# Reading a Binder Against Diphthamide Biosynthesis Protein 3

## How the starting design sits

The target is diphthamide biosynthesis protein 3, a small metal-binding protein from the pathway that modifies elongation factor 2. The binder is an antibody Fv, a heavy-chain and a light-chain variable domain. No experiment informs what follows: structures and binding effects alike are computational predictions.

Target sequence: MAVFHDEVEIEDFQYDEDSETYFYPCPCGDNFSITKEDLENGEDVATCPSCSLIIKVIYDKDQFMCGETVPAPSTNKELVKC

Starting design, heavy-chain then light-chain: VH: QVQLQESGPGLVKPSETLSLTCTVSGGSISKWARSWGWIRQPPGKGLEWIGSIDHSGSTKYNPSLKSRVTISVDTSKNQFSLKMNSMTAADTAVYYCARGVLYPLPGSSGLYPGQLKYWGQGTLVTVSS VL: QSALTQPPSVSGAPGQRVAISCTGSSANIGDSNEVHWYQQLPRTAPKLLIYGNKKRPSGVPDRFSGSQSGTSASLVITGLQPEDEADYFCQSYDISSLSAVFGTGTKVTVL

The predicted pose of the binder on its target:
């Protein structure tokens, strides 16, 4: 089972506009990250590239679920554009 | 969700020590990368950052106040506190506690206080004889 | 103690645009020193309005926007509403004094 190191609100992340990625400091000295695209797809797990720690990202999914409806090949799920 | 509440005396005599406590609920004060700060606002004036204490117990202080300020944490009570010595009338203000997060700064080896998302309601402290 | 410089007041009619400047130095506003903005309604605690120069927390309307260029930052309110009448403060971290610093504050008046 997944064991989260922490649960962190998206407003507590730093955002890098060039990479469109949210960052939060990791105890290992690197950062947890999650992309804007991941959030728009409903992902809520940020990972660290240097260690096995993960954090749960708390955010309003409705604010990020502004995708268009597109047929998914294997799931038949689509994001609805706002 | 995190909630903060200041407690302490509303009246302090000149030259005495102010002691305030902030009680944190809806989250643990020991969580990684959290910063617990004190900010004050004299009536009708702007905000002044006093200092902060982080998850590791490391403190940072406003240099103009550092000689008379101590911030501490009591993890068993989920509280952090402000002591400010040698109070004068100029120290009359609304005192806020707040929760922020730490982030890295380029050219620096440490993590430093960032945005303050959660604030207490504030408590007025009047310094008067 | 050093503070970021803001105009003391700005005003506008409902529906109009107002802008609030926040001027600092290379020690506290730049590519790496992010600026945050707080709204303070009368007799209330400050509320985070903008973080990381331009990101809006959940619940903050998109008529609030922020930007940073050089050693200055700006908060813009479009479509000004009567409830926007408040004090606004910028905040950053000063690497030379190793302290958080707030702006001097701007009162927004809705005419």
């Amino acid at each position: 089972m997944a064991v989260f190191h922490d649960e962190v609100e998206i407003e507590d992340f730093q955002y890098d506009e060039d990479s469109e990625t949210y960052f939060y400091p990791c105890p290992c000295g690197d950062n947890f990250s999650i992309t804007k695209e991941d959030l728009e797809n409903g992902e809520d797990v940020a990972t660290c590239p240097s260690c096995s720690l993960i954090i749960k990202v708390i955010y309003d999914k409705d604010q990020f679920m502004c995708g268009e409806t597109v047929p998914a090949p294997s799931t038949n799920k689509e994001l609805v554009k706002c | 969700q995190v909630q903060l509440q200041e407690s302490g005396p509303g009246l302090v005599k000149p030259s005495e020590t102010l002691s305030l406590t902030c009680t944190v609920s809806g989250g643990s004060i020991s969580k990684w990368a959290r910063s617990w700060g004190w900010i004050r606002q004299p009536p009708g004036k702007g905000l002044e950052w006093i200092g902060s204490i982080d998850h590791s117990g490391s403190t940072k202080y406003n240099p103009s106040l550092k000689s008379r300020v101590t911030i501490s944490v009591d993890t068993s009570k989920n509280q952090f506190s402000l002591k400010m010595n040698s109070m004068t009338a100029a120290d009359t203000a609304v005192y806020y506690c707040a929760r922020g997060v730490l982030y890295p700064l380029p050219g620096s080896s440490g993590l430093y206080p960032g945005q303050l998302k959660y604030w207490g309601q504030g408590t007025l402290v009047t310094v008067s004889s | 103690q050093s503070a970021l410089t803001q105009p003391p007041s700005v005003s506008g009619a409902p529906g109009q645009r107002v802008a609030i400047s926040c001027t600092g130095s290379s020690a506290n506003i730049g590519d790496s020193n992010e600026v945050h903005w707080y709204q303070q309604l009368p007799r209330t605690a400050p509320k985070l309005l903008i973080y990381g120069n331009k990101k809006r927390p959940s619940g903050v309307p998109d008529r609030f926007s922020g930007s940073q260029s050089g050693t200055s930052a700006s908060l813009v309110i479009t479509g000004l509403q009567p409830e926007d009448e408040a004090d606004y403060f910028c905040q950053s971290y000063d690497i030379s004094s190793l302290s958080a610093v707030f702006g001097t504050g701007t009162k927004v008046t809705v005419l």

Residues are numbered sequentially along each chain, not by an antibody scheme.

The face of the target under the antibody is strongly acidic, with D6, E7, E9, E11, D12, E17 and D60 all in or near the contact area. Among them lie the aromatic residues Y15, Y22 and Y24 and the turn P25, C26, P27. The starting design answers the acids with bases. In CDR-H1, heavy-chain K31 and R34 both form salt bridges with target D6, while W32 covers C26 and P27. In CDR-H3, heavy-chain R99 pairs with D12, K117 pairs with E9 and E11, and L111 rests against P25. In CDR-L2, light-chain K54 pairs with E17, K55 lies along Y15 and Y22, and S58 bonds to E11 and Q63.

## CDR-H3 along the acidic strand

Trial 1 is a single swap, heavy-chain Y103H. In the starting design, which is the first template, Y103 touches target Q14 through its ring and makes no hydrogen bond. The Y103H variant's predicted binding to the target outperforms the template by a wide margin, so H103 is carried forward. H103 still touches Q14 and adds a hydrogen bond to the backbone of D12; nearby, heavy-chain P104 gains a backbone hydrogen bond to Q14. A smaller, polar ring probably suits this polar spot better than a bulky phenol.

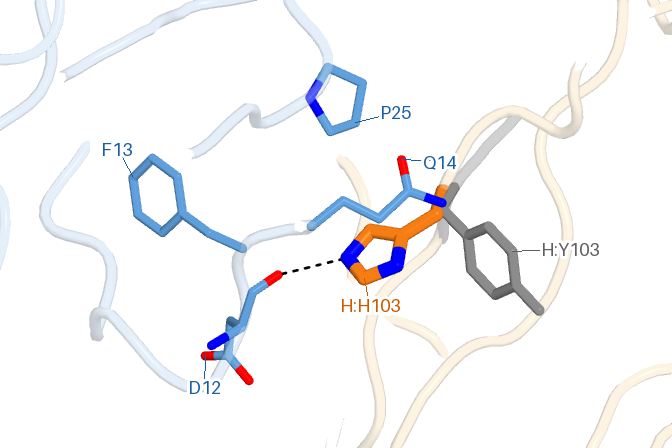
Close-up of heavy-chain Y103H, old side chain gray and new one orange, with target residues D12, F13, Q14 and P25 in blue. These views use one predicted model apiece and draw its polar contacts as dashes; only those that persist from model to model count as bonds in the text.

Trial 2 combines three heavy-chain swaps, K31H + A33L + K117V. In the template, K31 pairs with D6, A33 sits against Y24, and K117 pairs with both E9 and E11. After K31H + A33L + K117V, the predicted affinity for the target is much lower, and the template stays. The model gives no reliable placement for the new side chains, so contacts cannot explain the drop. Valine's lack of charge opposite two glutamates is a plausible part of it, but the three swaps cannot be separated.

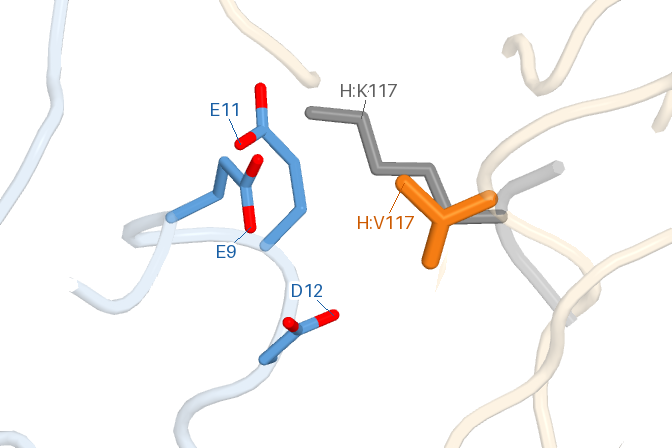
Close-up of heavy-chain K117V, with target residues E9, E11 and D12 drawn.

Trial 3 joins heavy-chain Y118K to light-chain E34D + K55L. Y118 hydrogen-bonds to E9, light-chain E34 touches Q14, and K55 lies along Y15 and Y22 with a hydrogen bond to Y22. Y118K + E34D + K55L yields a binder that, compared with the template, is predicted to grip the target more firmly, and all three swaps are carried forward. K118 now pairs with E9, while K117 gives up its salt bridges to E9 and E11. D34 hardly reaches Q14. L55 keeps both tyrosines without the hydrogen bond, and a nonpolar side chain may simply be at ease between two aromatic ones. Which swap matters most is unknown.

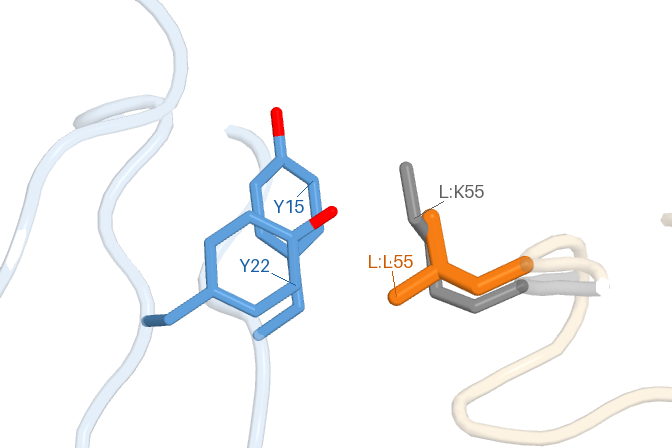
Close-up of light-chain K55L, with target residues Y15 and Y22 drawn.

## The P25 turn and the Y15–Y22 patch

Trial 4 tests heavy-chain H55Y + L111W with light-chain P57L. H55 has no lasting contact with the target, L111 rests on P25, and P57 rests on E11. Adding H55Y + L111W + P57L to the binder should make binding weaker, so the template is kept. Y55 still finds no partner, while W111 and L57 touch the same residues as before. Heavy-chain W32 even gains contact with H5 and P25, and E9 trades its salt bridge with K118 for one with K117. These contacts do not account for the predicted loss.

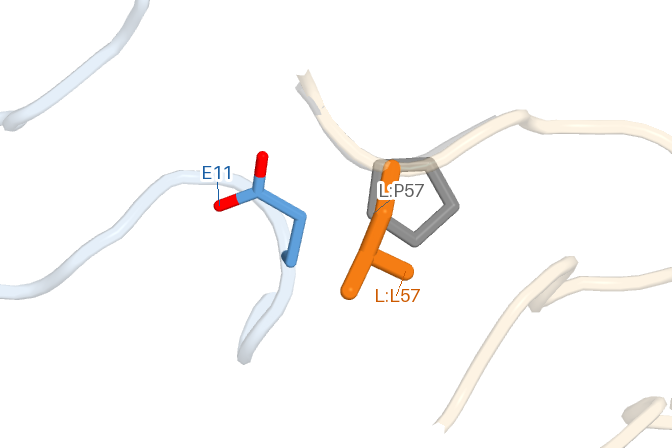
Close-up of light-chain P57L, with target residue E11 drawn.

Trial 5 isolates light-chain L55F. In the template, L55 touches both Y15 and Y22. The L55F variant's predicted binding to the target underperforms the template by a wide margin, and L55 stays. F55 keeps Y15 but loses Y22. Across the interface, H103 lets go of F13 and Y24, and heavy-chain Q115 loses a hydrogen bond to the backbone of F13. Phenylalanine is as greasy as leucine, so size and shape, rather than polarity, are the likelier problem.

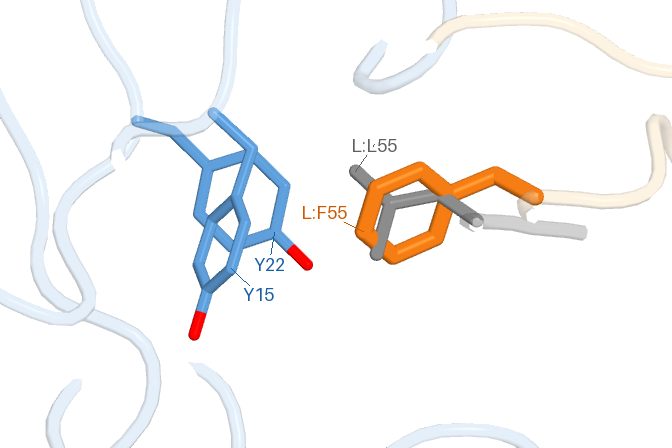
Close-up of light-chain L55F, with target residues Y15 and Y22 drawn.

## CDR-H1 at D6 and CDR-H3 at E9

Trial 6 is heavy-chain R34M. R34 forms a salt bridge with D6 and a hydrogen bond to Y24. After R34M, the predicted affinity for the target is lower, and R34 is retained. M34 makes only slight contact with Y24 and none with D6, and H103 again loses F13 and Y24. The simplest inference is that an uncharged side chain cannot replace arginine's charge beside an aspartate.

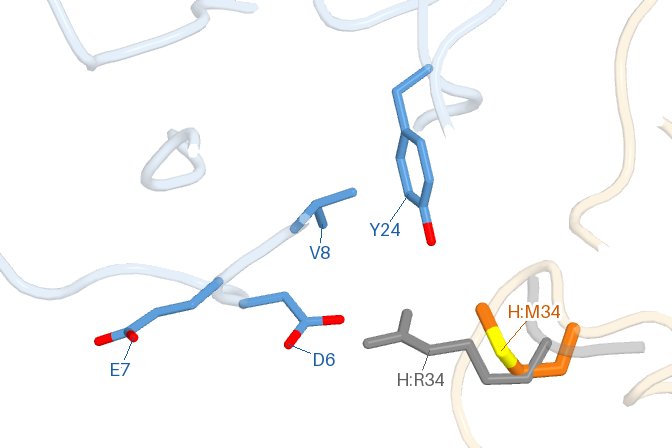
Close-up of heavy-chain R34M, with target residues D6, E7, V8 and Y24 drawn.

Trial 7 combines three heavy-chain swaps, P106R + Y112K + K118Y. P106 and Y112 have no lasting target contact, and K118 pairs with E9. P106R + Y112K + K118Y yields a binder that, compared with the template, is predicted to grip the target about as firmly; the template is unchanged. R106 finds no partner and K112 only grazes Q14. Y118 hydrogen-bonds to E9, and K117 regains salt bridges with E9 and E11. E9 thus keeps a basic partner either way, which may be why little changes.

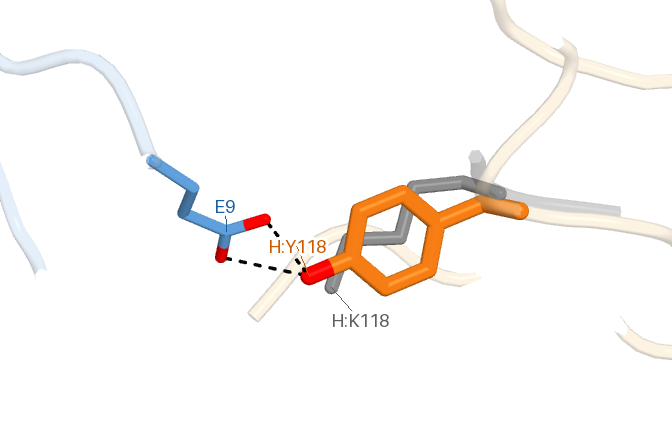
Close-up of heavy-chain K118Y, with target residue E9 drawn.

Trial 8 returns to heavy-chain position 34 with R34A, removing the same salt bridge to D6 and hydrogen bond to Y24. Adding R34A to the binder should make binding much weaker, so R34 remains. A34 has no lasting contact with the target. K31 picks up a hydrogen bond to the backbone of E7, and W32 a backbone hydrogen bond to Y24, but neither appears to compensate. Alanine lacks arginine's charge, as methionine does, and most of its length as well.

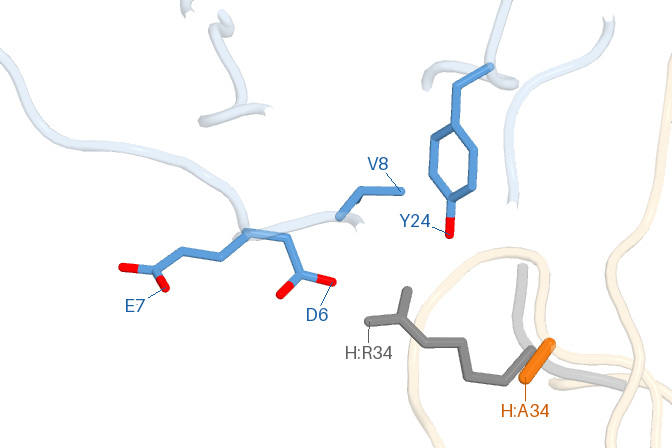
Close-up of heavy-chain R34A, with target residues D6, E7, V8 and Y24 drawn.

## From D60 to the P25–P27 turn

Trial 9 pairs heavy-chain L102V + L111F with light-chain S58Y. L102 only brushes P25, L111 rests on it, and S58 makes a backbone hydrogen bond to E11 and a side-chain one to D60. The predicted binding of the L102V + L111F + S58Y variant underperforms the template, which stands. V102 and F111 keep their contacts with P25. Y58 still bonds to E11 through its backbone but only touches D60, and H103 loses its hydrogen bond to the backbone of D12. Lost polar contacts may contribute, though the swaps cannot be told apart.

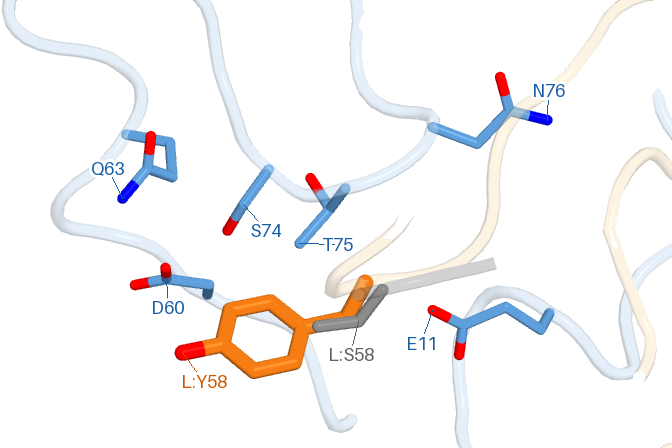
Close-up of light-chain S58Y, with target residues E11, D60, Q63, S74, T75 and N76 drawn.

Trial 10 is heavy-chain W32F. W32 covers C26 and P27 and hydrogen-bonds to the backbone of P25. After W32F, the predicted affinity for the target is about the same, and W32 stays in the template. F32 has no such hydrogen bond but touches P25, C26 and P27. An aromatic ring of either size seems enough for this nonpolar turn.

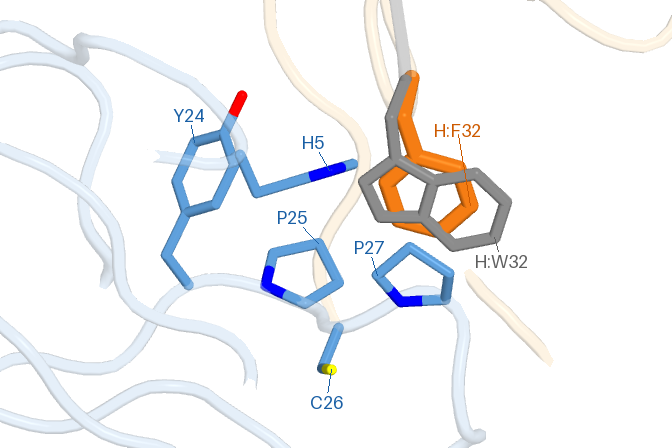
Close-up of heavy-chain W32F, with target residues H5, Y24, P25, C26 and P27 drawn.

Trial 11 takes heavy-chain L111F alone. L111 rests on P25. L111F yields a binder that, compared with the template, is predicted to grip the target less firmly, so L111 is kept. F111 still touches P25, so the direct contact does not explain the result. Elsewhere, H103 loses F13 and Y24, and P104 loses its backbone hydrogen bond to Q14; perhaps the larger ring disturbs its neighbours.

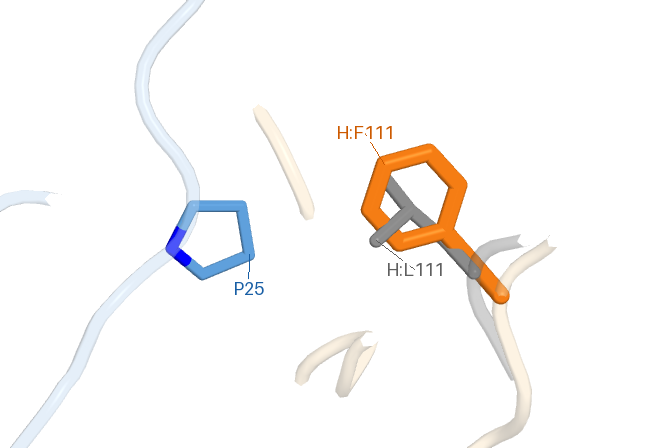
Close-up of heavy-chain L111F, with target residue P25 drawn.

## CDR-H1, CDR-L2 and position 103 revisited

Trial 12 combines heavy-chain A33T + R34T with light-chain L55I. A33 sits against Y24, R34 holds D6 and Y24, and L55 touches Y15 and Y22. Adding A33T + R34T + L55I to the binder should make binding much weaker, and the template holds. The new side chains have no dependable modelled position. Losing the charge at position 34 is a likely contributor, but not an isolated one.

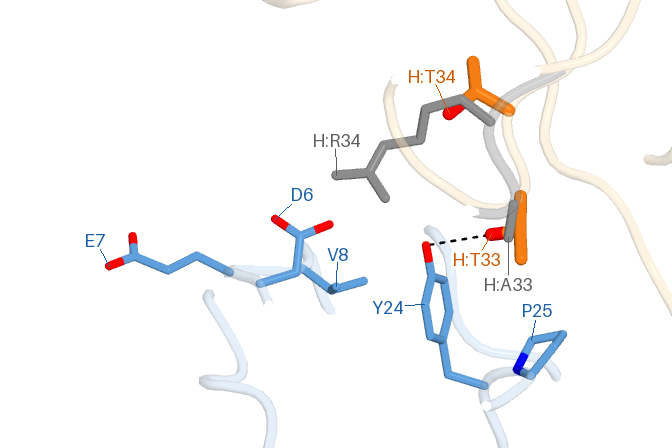
Close-up of heavy-chain A33T and R34T, with target residues D6, E7, V8, Y24 and P25 drawn.

Trial 13 is heavy-chain K31N. K31 forms a salt bridge with D6. The K31N variant's predicted binding to the target underperforms the template, so K31 remains. N31 is polar but neutral, and makes only faint contact with D6. Losing a positive charge beside an acid is the likely reason, even with R34 still in place.

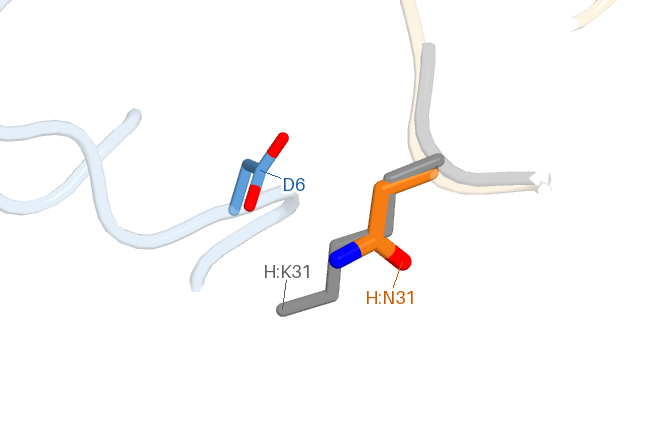
Close-up of heavy-chain K31N, with target residue D6 drawn.

Trial 14 makes three light-chain swaps, Y51Q + L55I + S58Y. Y51 touches E11 and hydrogen-bonds to the backbone of I10, L55 covers Y15 and Y22, and S58 bonds to E11 and D60. After Y51Q + L55I + S58Y, the predicted affinity for the target is much lower, and the template stays. Q51 bonds to the backbone of E11 instead, I55 scarcely meets Y15, and Y58 touches D60 without a hydrogen bond. The thinner contact at position 55 may matter, but the swaps are confounded.

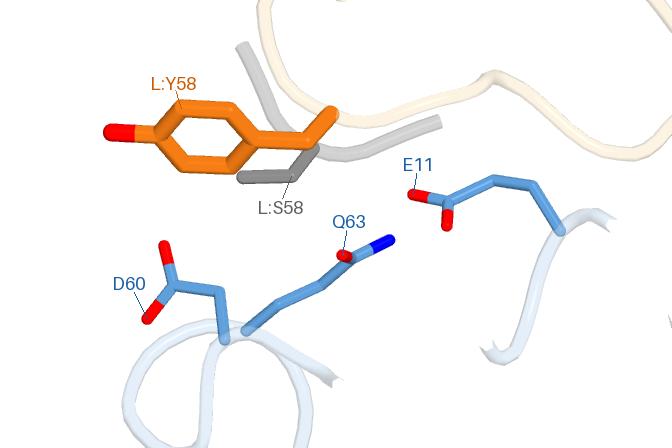
Close-up of light-chain S58Y, with target residues E11, D60 and Q63 drawn.

Trial 15 joins heavy-chain R34Y + H103F to light-chain L55Q. R34 holds D6 and Y24; H103 bonds to the backbone of D12 and touches F13, Q14 and Y24; L55 covers Y15 and Y22. R34Y + H103F + L55Q yields a binder that, compared with the template, is predicted to grip the target far less firmly, and it is set aside. The new side chains cannot be placed reliably. Tyrosine lacks arginine's charge and phenylalanine cannot hydrogen-bond through its ring as histidine does, but no single swap can be blamed.

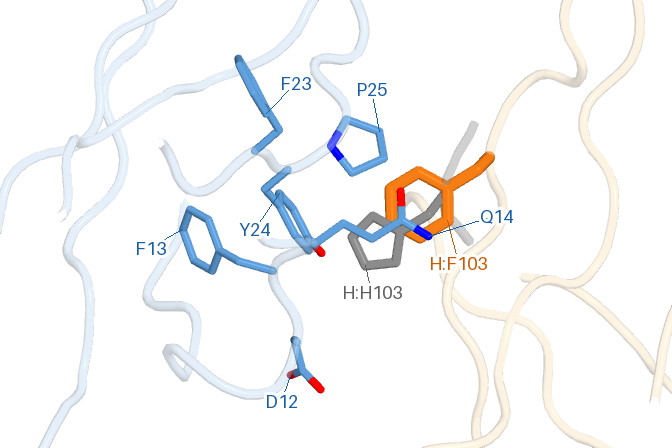
Close-up of heavy-chain H103F, with target residues D12, F13, Q14, F23, Y24 and P25 drawn.

The overall best is therefore the template set in trial 3: the starting design with heavy-chain Y103H + Y118K and light-chain E34D + K55L. Its predicted binding is far better than the start's.

Final design, heavy-chain then light-chain: VH: QVQLQESGPGLVKPSETLSLTCTVSGGSISKWARSWGWIRQPPGKGLEWIGSIDHSGSTKYNPSLKSRVTISVDTSKNQFSLKMNSMTAADTAVYYCARGVLHPLPGSSGLYPGQLKKWGQGTLVTVSS VL: QSALTQPPSVSGAPGQRVAISCTGSSANIGDSNDVHWYQQLPRTAPKLLIYGNKLRPSGVPDRFSGSQSGTSASLVITGLQPEDEADYFCQSYDISSLSAVFGTGTKVTVL

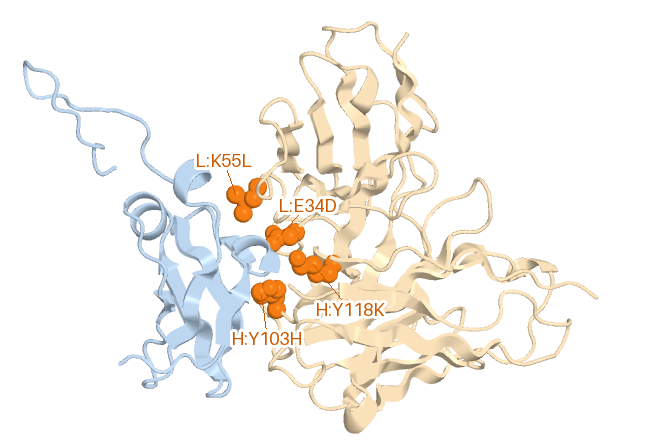
The whole final complex, target pale blue and binder pale orange, with the side chains that differ from the start as orange spheres.

## What this target wants from a binder

The predictions favor positive charge facing the acidic strand. Heavy-chain R34 is the clearest case: methionine and alanine each weaken predicted binding on their own. K31 also earns its place beside D6, since asparagine is predicted to be worse. E9 seems to want a basic partner, but position 118 itself tolerates lysine or tyrosine, as far as a combined trial can show.

At heavy-chain 103, histidine is strongly favored over tyrosine; phenylalanine is tested only in company. At light-chain 55, leucine is the best choice seen. Phenylalanine is clearly disfavored there, while isoleucine and glutamine appear only in losing combinations.

Near the P25–P27 turn, heavy-chain 32 accepts either tryptophan or phenylalanine, but position 111 favors leucine over phenylalanine, even though both touch P25. Keeping serine at light-chain 58 is prudent rather than proven, because tyrosine there is never tested alone.

What to avoid, then, is neutralizing the bases that face D6, or adding aromatic bulk at light-chain 55 or heavy-chain 111. Keeping a contact is no guarantee of keeping predicted affinity.